# Editing a nanobody against a ribosomal-protein-alanine N-acetyltransferase

Our target is ribosomal-protein-alanine N-acetyltransferase from an Acidobacteriota bacterium: MRPATRADIPAMVALAKSSATAPQWSAAQYEQMLALPKQEECPGAAGGTPTSRSRHERGPGRFTRVAMVIEEGSVLQGFAVAREIDHEWELENIAVASSARRRGLGTHLLGEFLDFARRQGAKSVYLEVRESNRAARSLYVKCAFIESGHRKSYYSDPVEDAVLYRLDFP

Our starting nanobody, numbered sequentially rather than by an antibody scheme, is: QVQLQESGGGLVQPGGSLRLSCIASGRTSEIVLMGWFRQVPGKERTFVSGILLIVDLPYYVNSVKGRFTISRDRAKNTVYLQMNSLKPEDTAVYYCAARIARRRGFYWGQGTQVTVSS

The two are predicted to dock like this:
Amino acid sequence: MRPATRADIPAMVALAKSSATAPQWSAAQYEQMLALPKQEECPGAAGGTPTSRSRHERGPGRFTRVAMVIEEGSVLQGFAVAREIDHEWELENIAVASSARRRGLGTHLLGEFLDFARRQGAKSVYLEVRESNRAARSLYVKCAFIESGHRKSYYSDPVEDAVLYRLDFP
Amino acid sequence: QVQLQESGGGLVQPGGSLRLSCIASGRTSEIVLMGWFRQVPGKERTFVSGILLIVDLPYYVNSVKGRFTISRDRAKNTVYLQMNSLKPEDTAVYYCAARIARRRGFYWGQGTQVTVSS
């Protein structure tokens, strides 16, 4: 497993489109997300040029975004995208090719992601998943995630509730 | 129900080593996390080390990193804690713990005493 690069984006987009449950982000959204996160600018801050990193806020303050890929023979088989604020990590996107998922690469990718987050000092990891995605939910439960919430009509196409999961590292 | 049985505690000199074992029995297929906590008299149990079983992912409290190693034997439903470079502050009752899928709580063993003293 390795960090994603801009060259991986076309394959990441294609892989997400082949996944019924993955978020459908555009190539431009992936490019922005793979740009290093930037410091939030205060209103009126004099002369500060934003860093080369972009900001995508889901809560207040600064965040770091990371993307990781798994390959077999130079063919991208899966990826994960996450953001971090103050040691809290959100797994924003995870996708694995259907043939690779049948070989257990989904479990492998999630495990390597959790190990990476823990090594980076994560206190917790959280995520949202479609209520109907039984395979993903079963995997998260096996990885010791606990259901932490529920959001009505969170997804579209089709409209569906989300189940929230959280893993706290001790 | 899950039952846990620890072994391997004892008395050792500073700088010495011990290996703790924990055997799980009962409904072991639902166990997602196994690990070790320790308790000093008059204080609450504190986390030492754990292993996420589906991917064999170990983690440690900072005070034991590099000295303790958690591992497991899938065939025997057994988790080990190799404790090296032991210090007097490692003296405690060590409890094996297991977490079942979808639950926050732990099943606990009876504990095994580890004493580090000259």

Every structure and outcome here comes from computer predictions of the interface, not from measurement.

## Ile54Pro and Arg104Tyr

We begin with binder Ile54 in CDR2, which rests against target Thr107, Lys142 and Cys143, and binder Arg104 in CDR3, which lies on target Ile146. Introducing Ile54Pro and Arg104Tyr sharply lowers predicted affinity. No reliable pose emerges. Proline may distort the loop, but we cannot separate the edits.

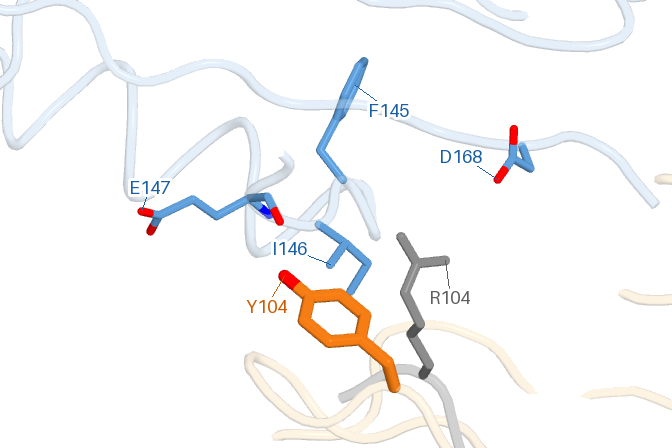
Arg104Tyr is overlaid on the earlier pose near target Ile146 and Asp168, with the old side chain gray, the new one orange and the target blue. Throughout, dashed lines are the polar contacts of just the one model drawn; the text goes by what most predictions agree on, which may be fewer bonds.

## Arg99Glu and Arg104Lys

In the binder's CDR3, Arg99 grazes target Ala144, while Arg104 meets target Ile146. With Arg99Glu and Arg104Lys in place, the binder is predicted to fall far below the working design, still our starting sequence. Its placement is uncertain, so keeping a positive charge at 104 apparently cannot sustain this pair.

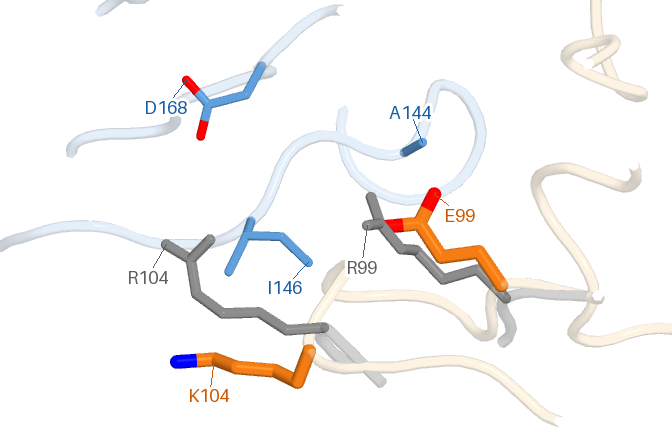
Arg99Glu and Arg104Lys are overlaid on the earlier pose beside target Ala144, Ile146 and Asp168.

## Leu57Glu and Arg104Glu

Now two glutamates replace binder Leu57, which reaches from CDR2 to target Leu114 and Asp115, and binder Arg104, over target Ile146. The computed effect on binding is strongly unfavorable. We get no dependable pose, though a carboxylate would plausibly suit neither a hydrophobic surface nor an acidic neighbor.

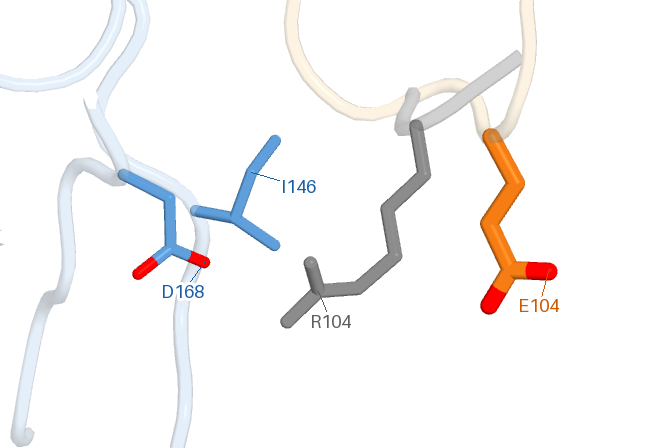
Arg104Glu is overlaid on the earlier pose near target Ile146 and Asp168.

## Leu52Met and Arg104Ile

This variant changes binder Leu52, a CDR2 partner of target Cys143, along with Arg104, the partner of target Ile146. Honestly, the prediction looks like a large step backward.

Met52 touches target Leu167 instead, and binder Ile54 loses target Thr107. Ile104 still reaches target Ile146, so shifted CDR2 packing may contribute, as may losing the arginine.

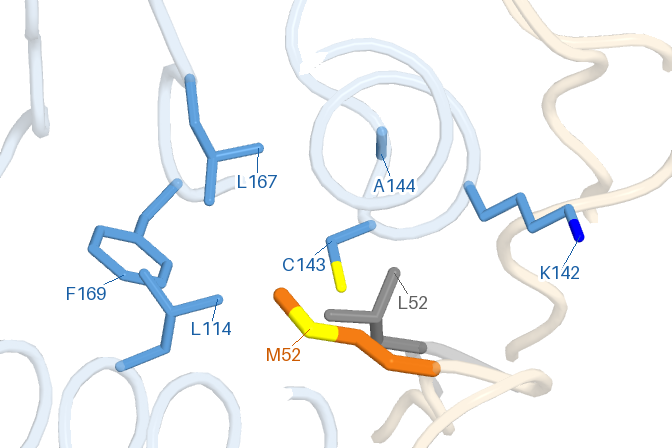
Leu52Met appears among target residues including Cys143, Leu167 and Phe169.

## Leu57Ile and Arg104His

Again we take binder Leu57, on target Leu114 and Asp115, and binder Arg104, on target Ile146. Introducing Leu57Ile and Arg104His lowers predicted affinity.

His104 keeps its partner, but Ile57 trades its pair for target Gly111. Perhaps branching nearer the backbone fits this helix poorly. However, every variant so far removes Arg104, so that remains a suspect too.

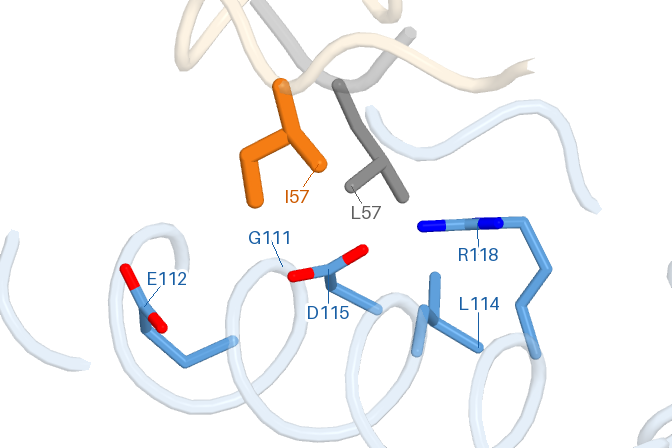
Leu57Ile is shown beside target Gly111, Leu114 and Asp115.

## Ala101Glu and Arg103Glu

The binder's CDR3 residues Ala101 and Arg103 only brush target Val141 and Ile146, respectively. With Ala101Glu and Arg103Glu in place, the binder is predicted to outperform the working design, and we carry both forward.

Glu101 lies against target Val141 and Lys142, forming a salt bridge with the lysine. Glu103 stays peripheral, and binder Leu33 picks up target Ala144. The new charge pair is a tempting explanation, but added packing or a less positive loop could also matter.

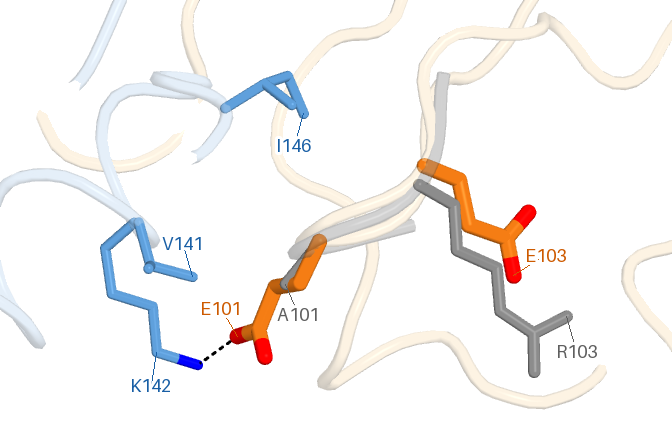
Ala101Glu and Arg103Glu appear with target Val141, Lys142 and Ile146.

## Leu57Met and Tyr59Glu

Back in the binder's CDR2, Leu57 touches target Leu114 and Asp115, while Tyr59 leans on target Arg118 and Phe169. The modelled effect of Leu57Met with Tyr59Glu is strongly unfavorable.

The binder adopts a different pose. Met57 meets target Gln29, while Glu59 touches target Phe63 and bridges to Arg65 and Arg83, close to the like-charged Glu92. Those salt bridges apparently cannot replace the original interface.

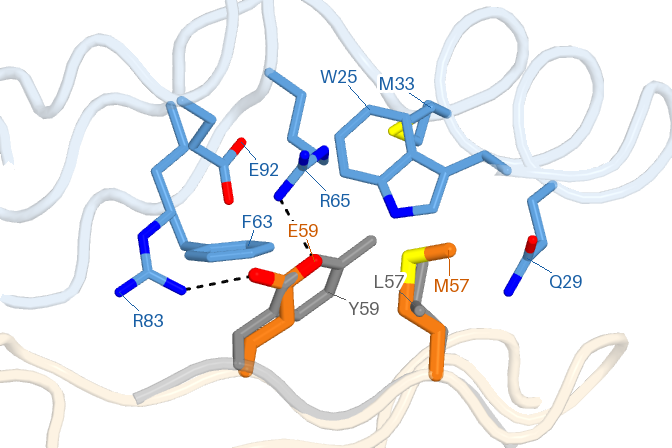
Leu57Met and Tyr59Glu appear near target Gln29, Phe63, Arg65 and Arg83, with the old binder overlaid on the new pose.

## Ser29Ala and Arg102Tyr

Binder Ser29, in CDR1, skims target Lys142, and binder Arg102, in CDR3, rests on target Val141. Frankly, the variant with Ser29Ala and Arg102Tyr looks like a predicted step backward.

Ala29 has no steady partner, and Tyr102 keeps target Val141. Binder Arg104 gains a hydrogen bond to the backbone of target Glu147, but Glu101 loses its packing against target Lys142. These mixed changes leave the cause unclear.

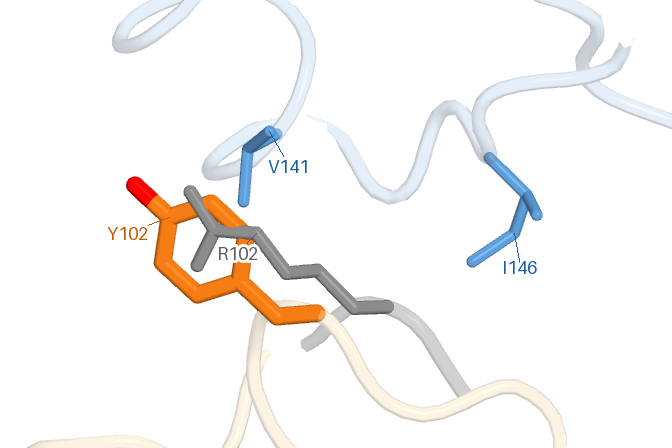
Arg102Tyr is shown with target Val141 and Ile146.

## Pro58Gly and Glu101Gln

In CDR2, binder Pro58 lightly touches target Asp115 and Arg118, while binder Glu101 contacts target Val141 and bridges to Lys142. Introducing Pro58Gly and Glu101Gln leaves predicted affinity about the same, so we keep neither.

Gly58 makes no lasting contact, and Gln101 retains only target Val141. Binder Phe37 and Tyr59 gain target Pro170, while binder Leu33 and Leu52 lose their packing. Either the salt bridge is dispensable or the gains offset it.

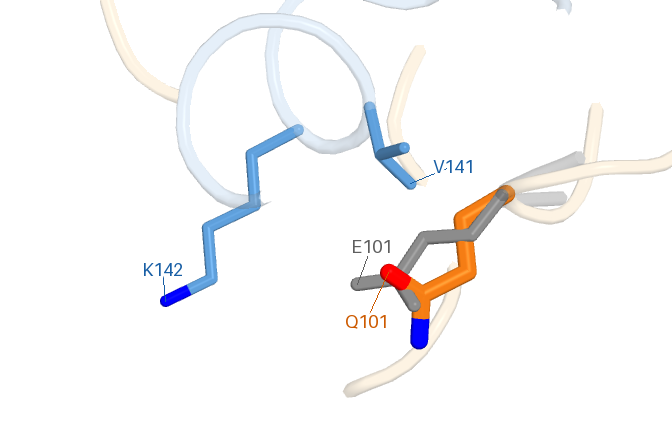
Glu101Gln appears beside target Val141 and Lys142.

## Val32Leu and Ile54Leu

Binder Val32, in CDR1, sits against target Lys142 and Ala144, and binder Ile54 against target Thr107, Lys142 and Cys143. With leucine at both positions, the binder is predicted to badly underperform the working design. There is no trustworthy pose to inspect. Both edits preserve hydrophobicity, which suggests that shape matters at one or both sites.

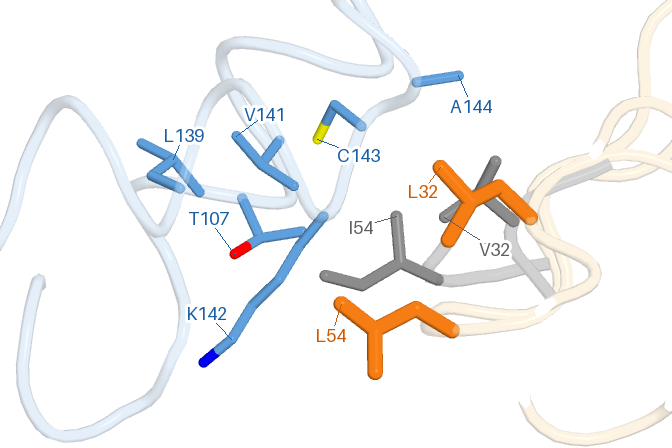
Val32Leu and Ile54Leu are shown with target Thr107, Lys142, Cys143 and Ala144.

## Leu57Phe and Arg102Lys

Here phenylalanine replaces binder Leu57, on target Leu114 and Asp115, and lysine replaces binder Arg102, on target Val141. The computed effect is strongly unfavorable.

Phe57 leaves target Leu114 and lies across His108, Gly111, Glu112 and Asp115. Lys102 keeps its partner, but binder Leu33 and Glu101 lose packing with target Ala144 and Lys142, respectively. The ring may be settling on a more polar, less suitable stretch of helix.

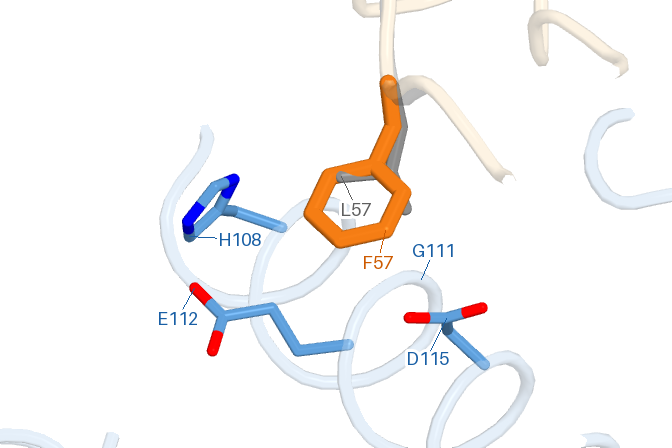
Leu57Phe appears with target His108, Gly111, Glu112 and Asp115, with the old binder overlaid on the new pose.

## Leu52Arg and Ile54Val

Binder Leu52 and Ile54 share target Cys143, and Ile54 also reaches target Thr107 and Lys142. Honestly, Leu52Arg with Ile54Val looks like a major setback in the prediction. No convincing pose results. Burying a charge while trimming its hydrophobic neighbor could spoil this patch.

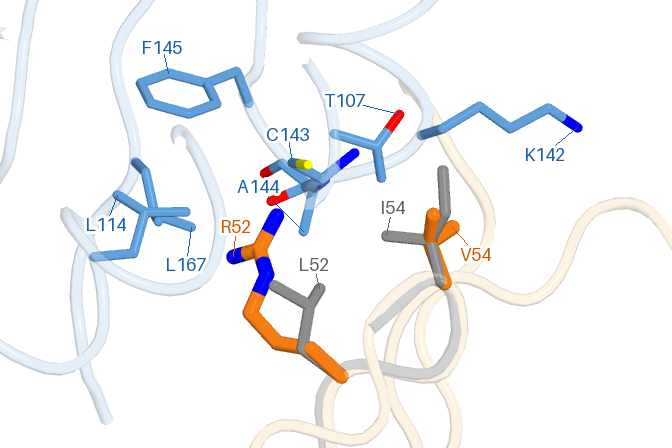
Leu52Arg and Ile54Val are overlaid on the earlier pose near target Thr107, Lys142 and Cys143.

## Tyr59Ser and Arg99Ile

Binder Tyr59 covers target Arg118 and Phe169, and binder Arg99 now hydrogen-bonds to the backbone of target Ala144. Introducing Tyr59Ser and Arg99Ile greatly lowers expected affinity. The binder cannot be placed with confidence. Serine lacks the ring's broad surface and isoleucine's side chain cannot donate a hydrogen bond, so either loss might be responsible.

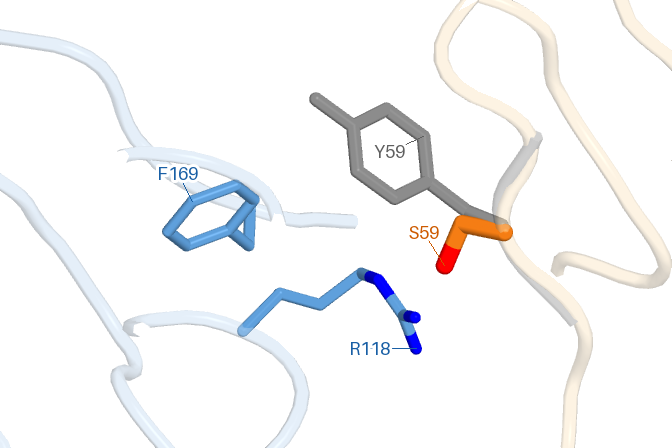
Tyr59Ser is overlaid on the earlier pose beside target Arg118 and Phe169.

## Leu33Gln and Ile100Leu

Binder Leu33, in CDR1, touches target Ala144, while Ile100, in CDR3, has no consistent partner. With Leu33Gln and Ile100Leu in place, the binder is predicted to outperform the working design, so both stay.

Gln33 keeps target Ala144, and Leu100 remains unengaged. Elsewhere, the backbone of binder Pro58 gains a hydrogen bond to target Arg118, and binder Arg104 gains one to the backbone of target Glu147. Binder Leu52 and Glu101 lose packing with target Cys143 and Lys142, respectively. The benefit may be indirect, through how the loops settle.

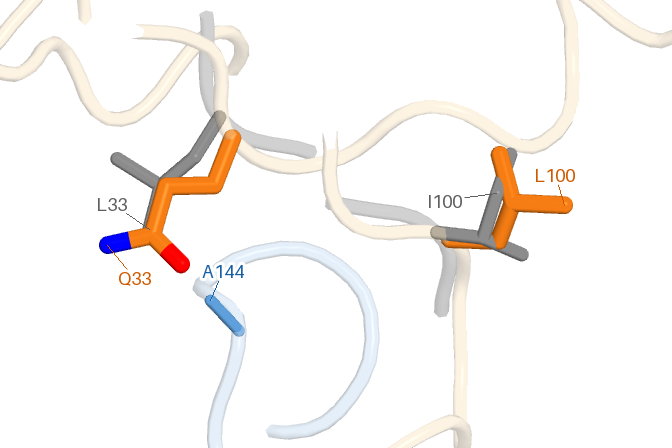
Leu33Gln and Ile100Leu are shown with target Ala144.

## Pro58Lys and Arg102Tyr

Now we change binder Pro58, with its backbone bond to target Arg118, and binder Arg102, on target Val141. The predicted effect on binding is roughly neutral, and the working design stands.

Lys58 only grazes target Arg118, Tyr102 holds target Val141, and binder Leu57 gains target Phe169. That added packing may balance the lost bond. Tyrosine at 102 thus seems tolerable in this setting.

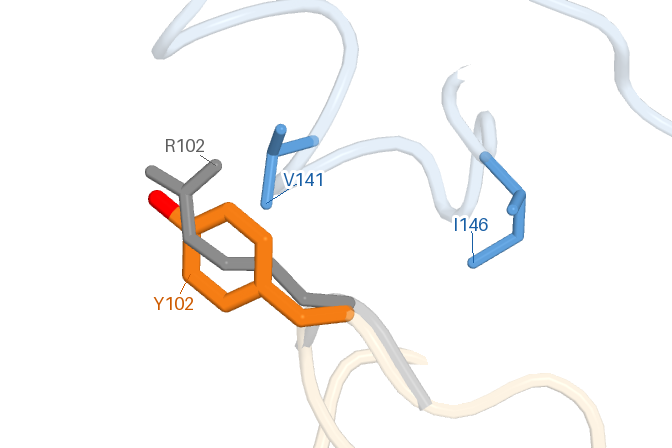
Arg102Tyr appears beside target Val141 and Ile146.

## Ile54Phe and Pro58Lys

Binder Ile54 currently touches target Lys142 and Cys143, and binder Pro58 bonds to target Arg118. Honestly, Ile54Phe with Pro58Lys looks like a predicted improvement, and we adopt both.

Phe54 spans target Thr107, Leu139 and Lys142, while Lys58 has no stable contact. Binder Phe37 gains target Pro170, and Leu57 gains target Phe169. Binder Gln33 loses target Ala144, and Glu101 loses its salt bridge. The larger ring plausibly fills space between the target's helices, although no variant tests it alone.

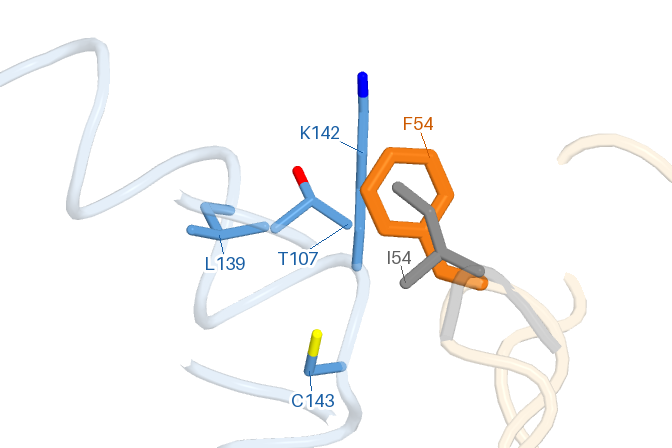
Ile54Phe is shown among target Thr107, Leu139, Lys142 and Cys143.

## Leu57Phe and Arg102His

Binder Leu57 now meets target Leu114, Asp115 and Phe169, while Arg102 remains on target Val141. Introducing Leu57Phe and Arg102His lowers predicted affinity, so neither is kept.

Phe57 retains those partners and adds target Arg118, His102 keeps target Val141, and binder Val55 gains target Thr107. The contacts do not explain the decline: touching more need not mean fitting better.

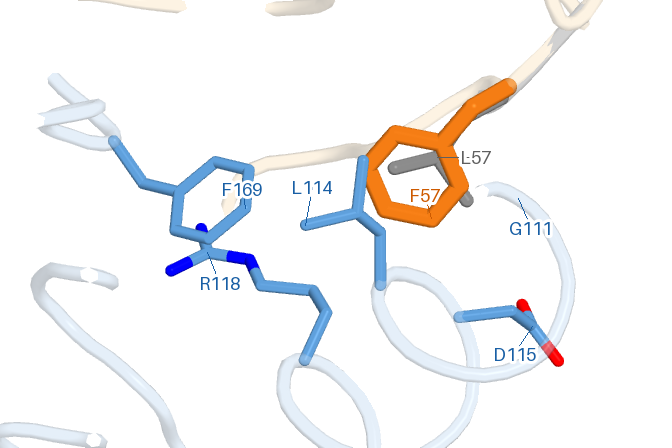
Leu57Phe appears with target Leu114, Asp115, Arg118 and Phe169.

## Leu33Gln, Ile54Phe, Pro58Lys, Ile100Leu, Ala101Glu and Arg103Glu together

These edits give our best design, with a confidently modelled interface and a large predicted gain over the start: QVQLQESGGGLVQPGGSLRLSCIASGRTSEIVQMGWFRQVPGKERTFVSGILLFVDLKYYVNSVKGRFTISRDRAKNTVYLQMNSLKPEDTAVYYCAARLERERGFYWGQGTQVTVSS

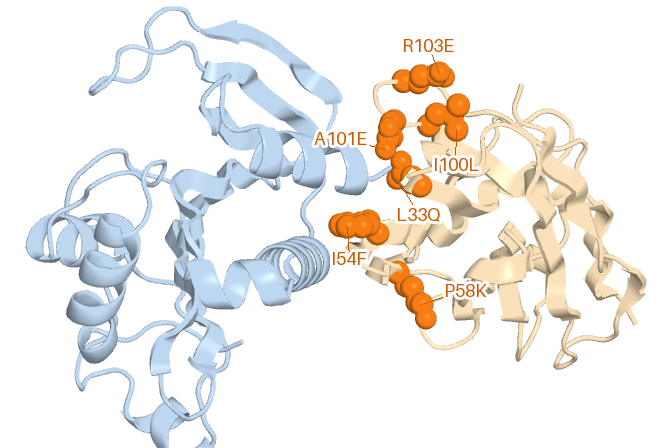
The whole complex shows the target in pale blue and the binder in pale orange, with side chains changed from the start as orange spheres.

So what does this target want? The predictions favor well-shaped hydrophobic side chains in the binder's CDR2. Phe54 lies against target Thr107, Leu139 and Lys142, and Val55 against target Gly111 and Cys143. Leu57 covers target Leu114, Asp115 and Phe169, and Tyr59 covers target Arg118, Phe169 and Pro170. Alongside them, binder Val32 meets target Lys142 and Ala144, and framework Phe37 and Phe47 meet target Pro170.

In CDR3, they favor arginines at 99 and 104, which lie on target Ile146 and hydrogen-bond to the target backbone at Ala144 and Glu147. They also favor glutamates at 101 and 103 as a pair, though the salt bridge appears optional. Binder Glu101 and Arg102 cover target Val141, and position 58 seems permissive.

They disfavor variants that replace binder Val32, Leu52, Leu57, Tyr59, Arg99 or Arg104, or that put charge into the hydrophobic patch. Because every edit comes with a partner, these are cautions about combinations, and even conservative pairs can be costly.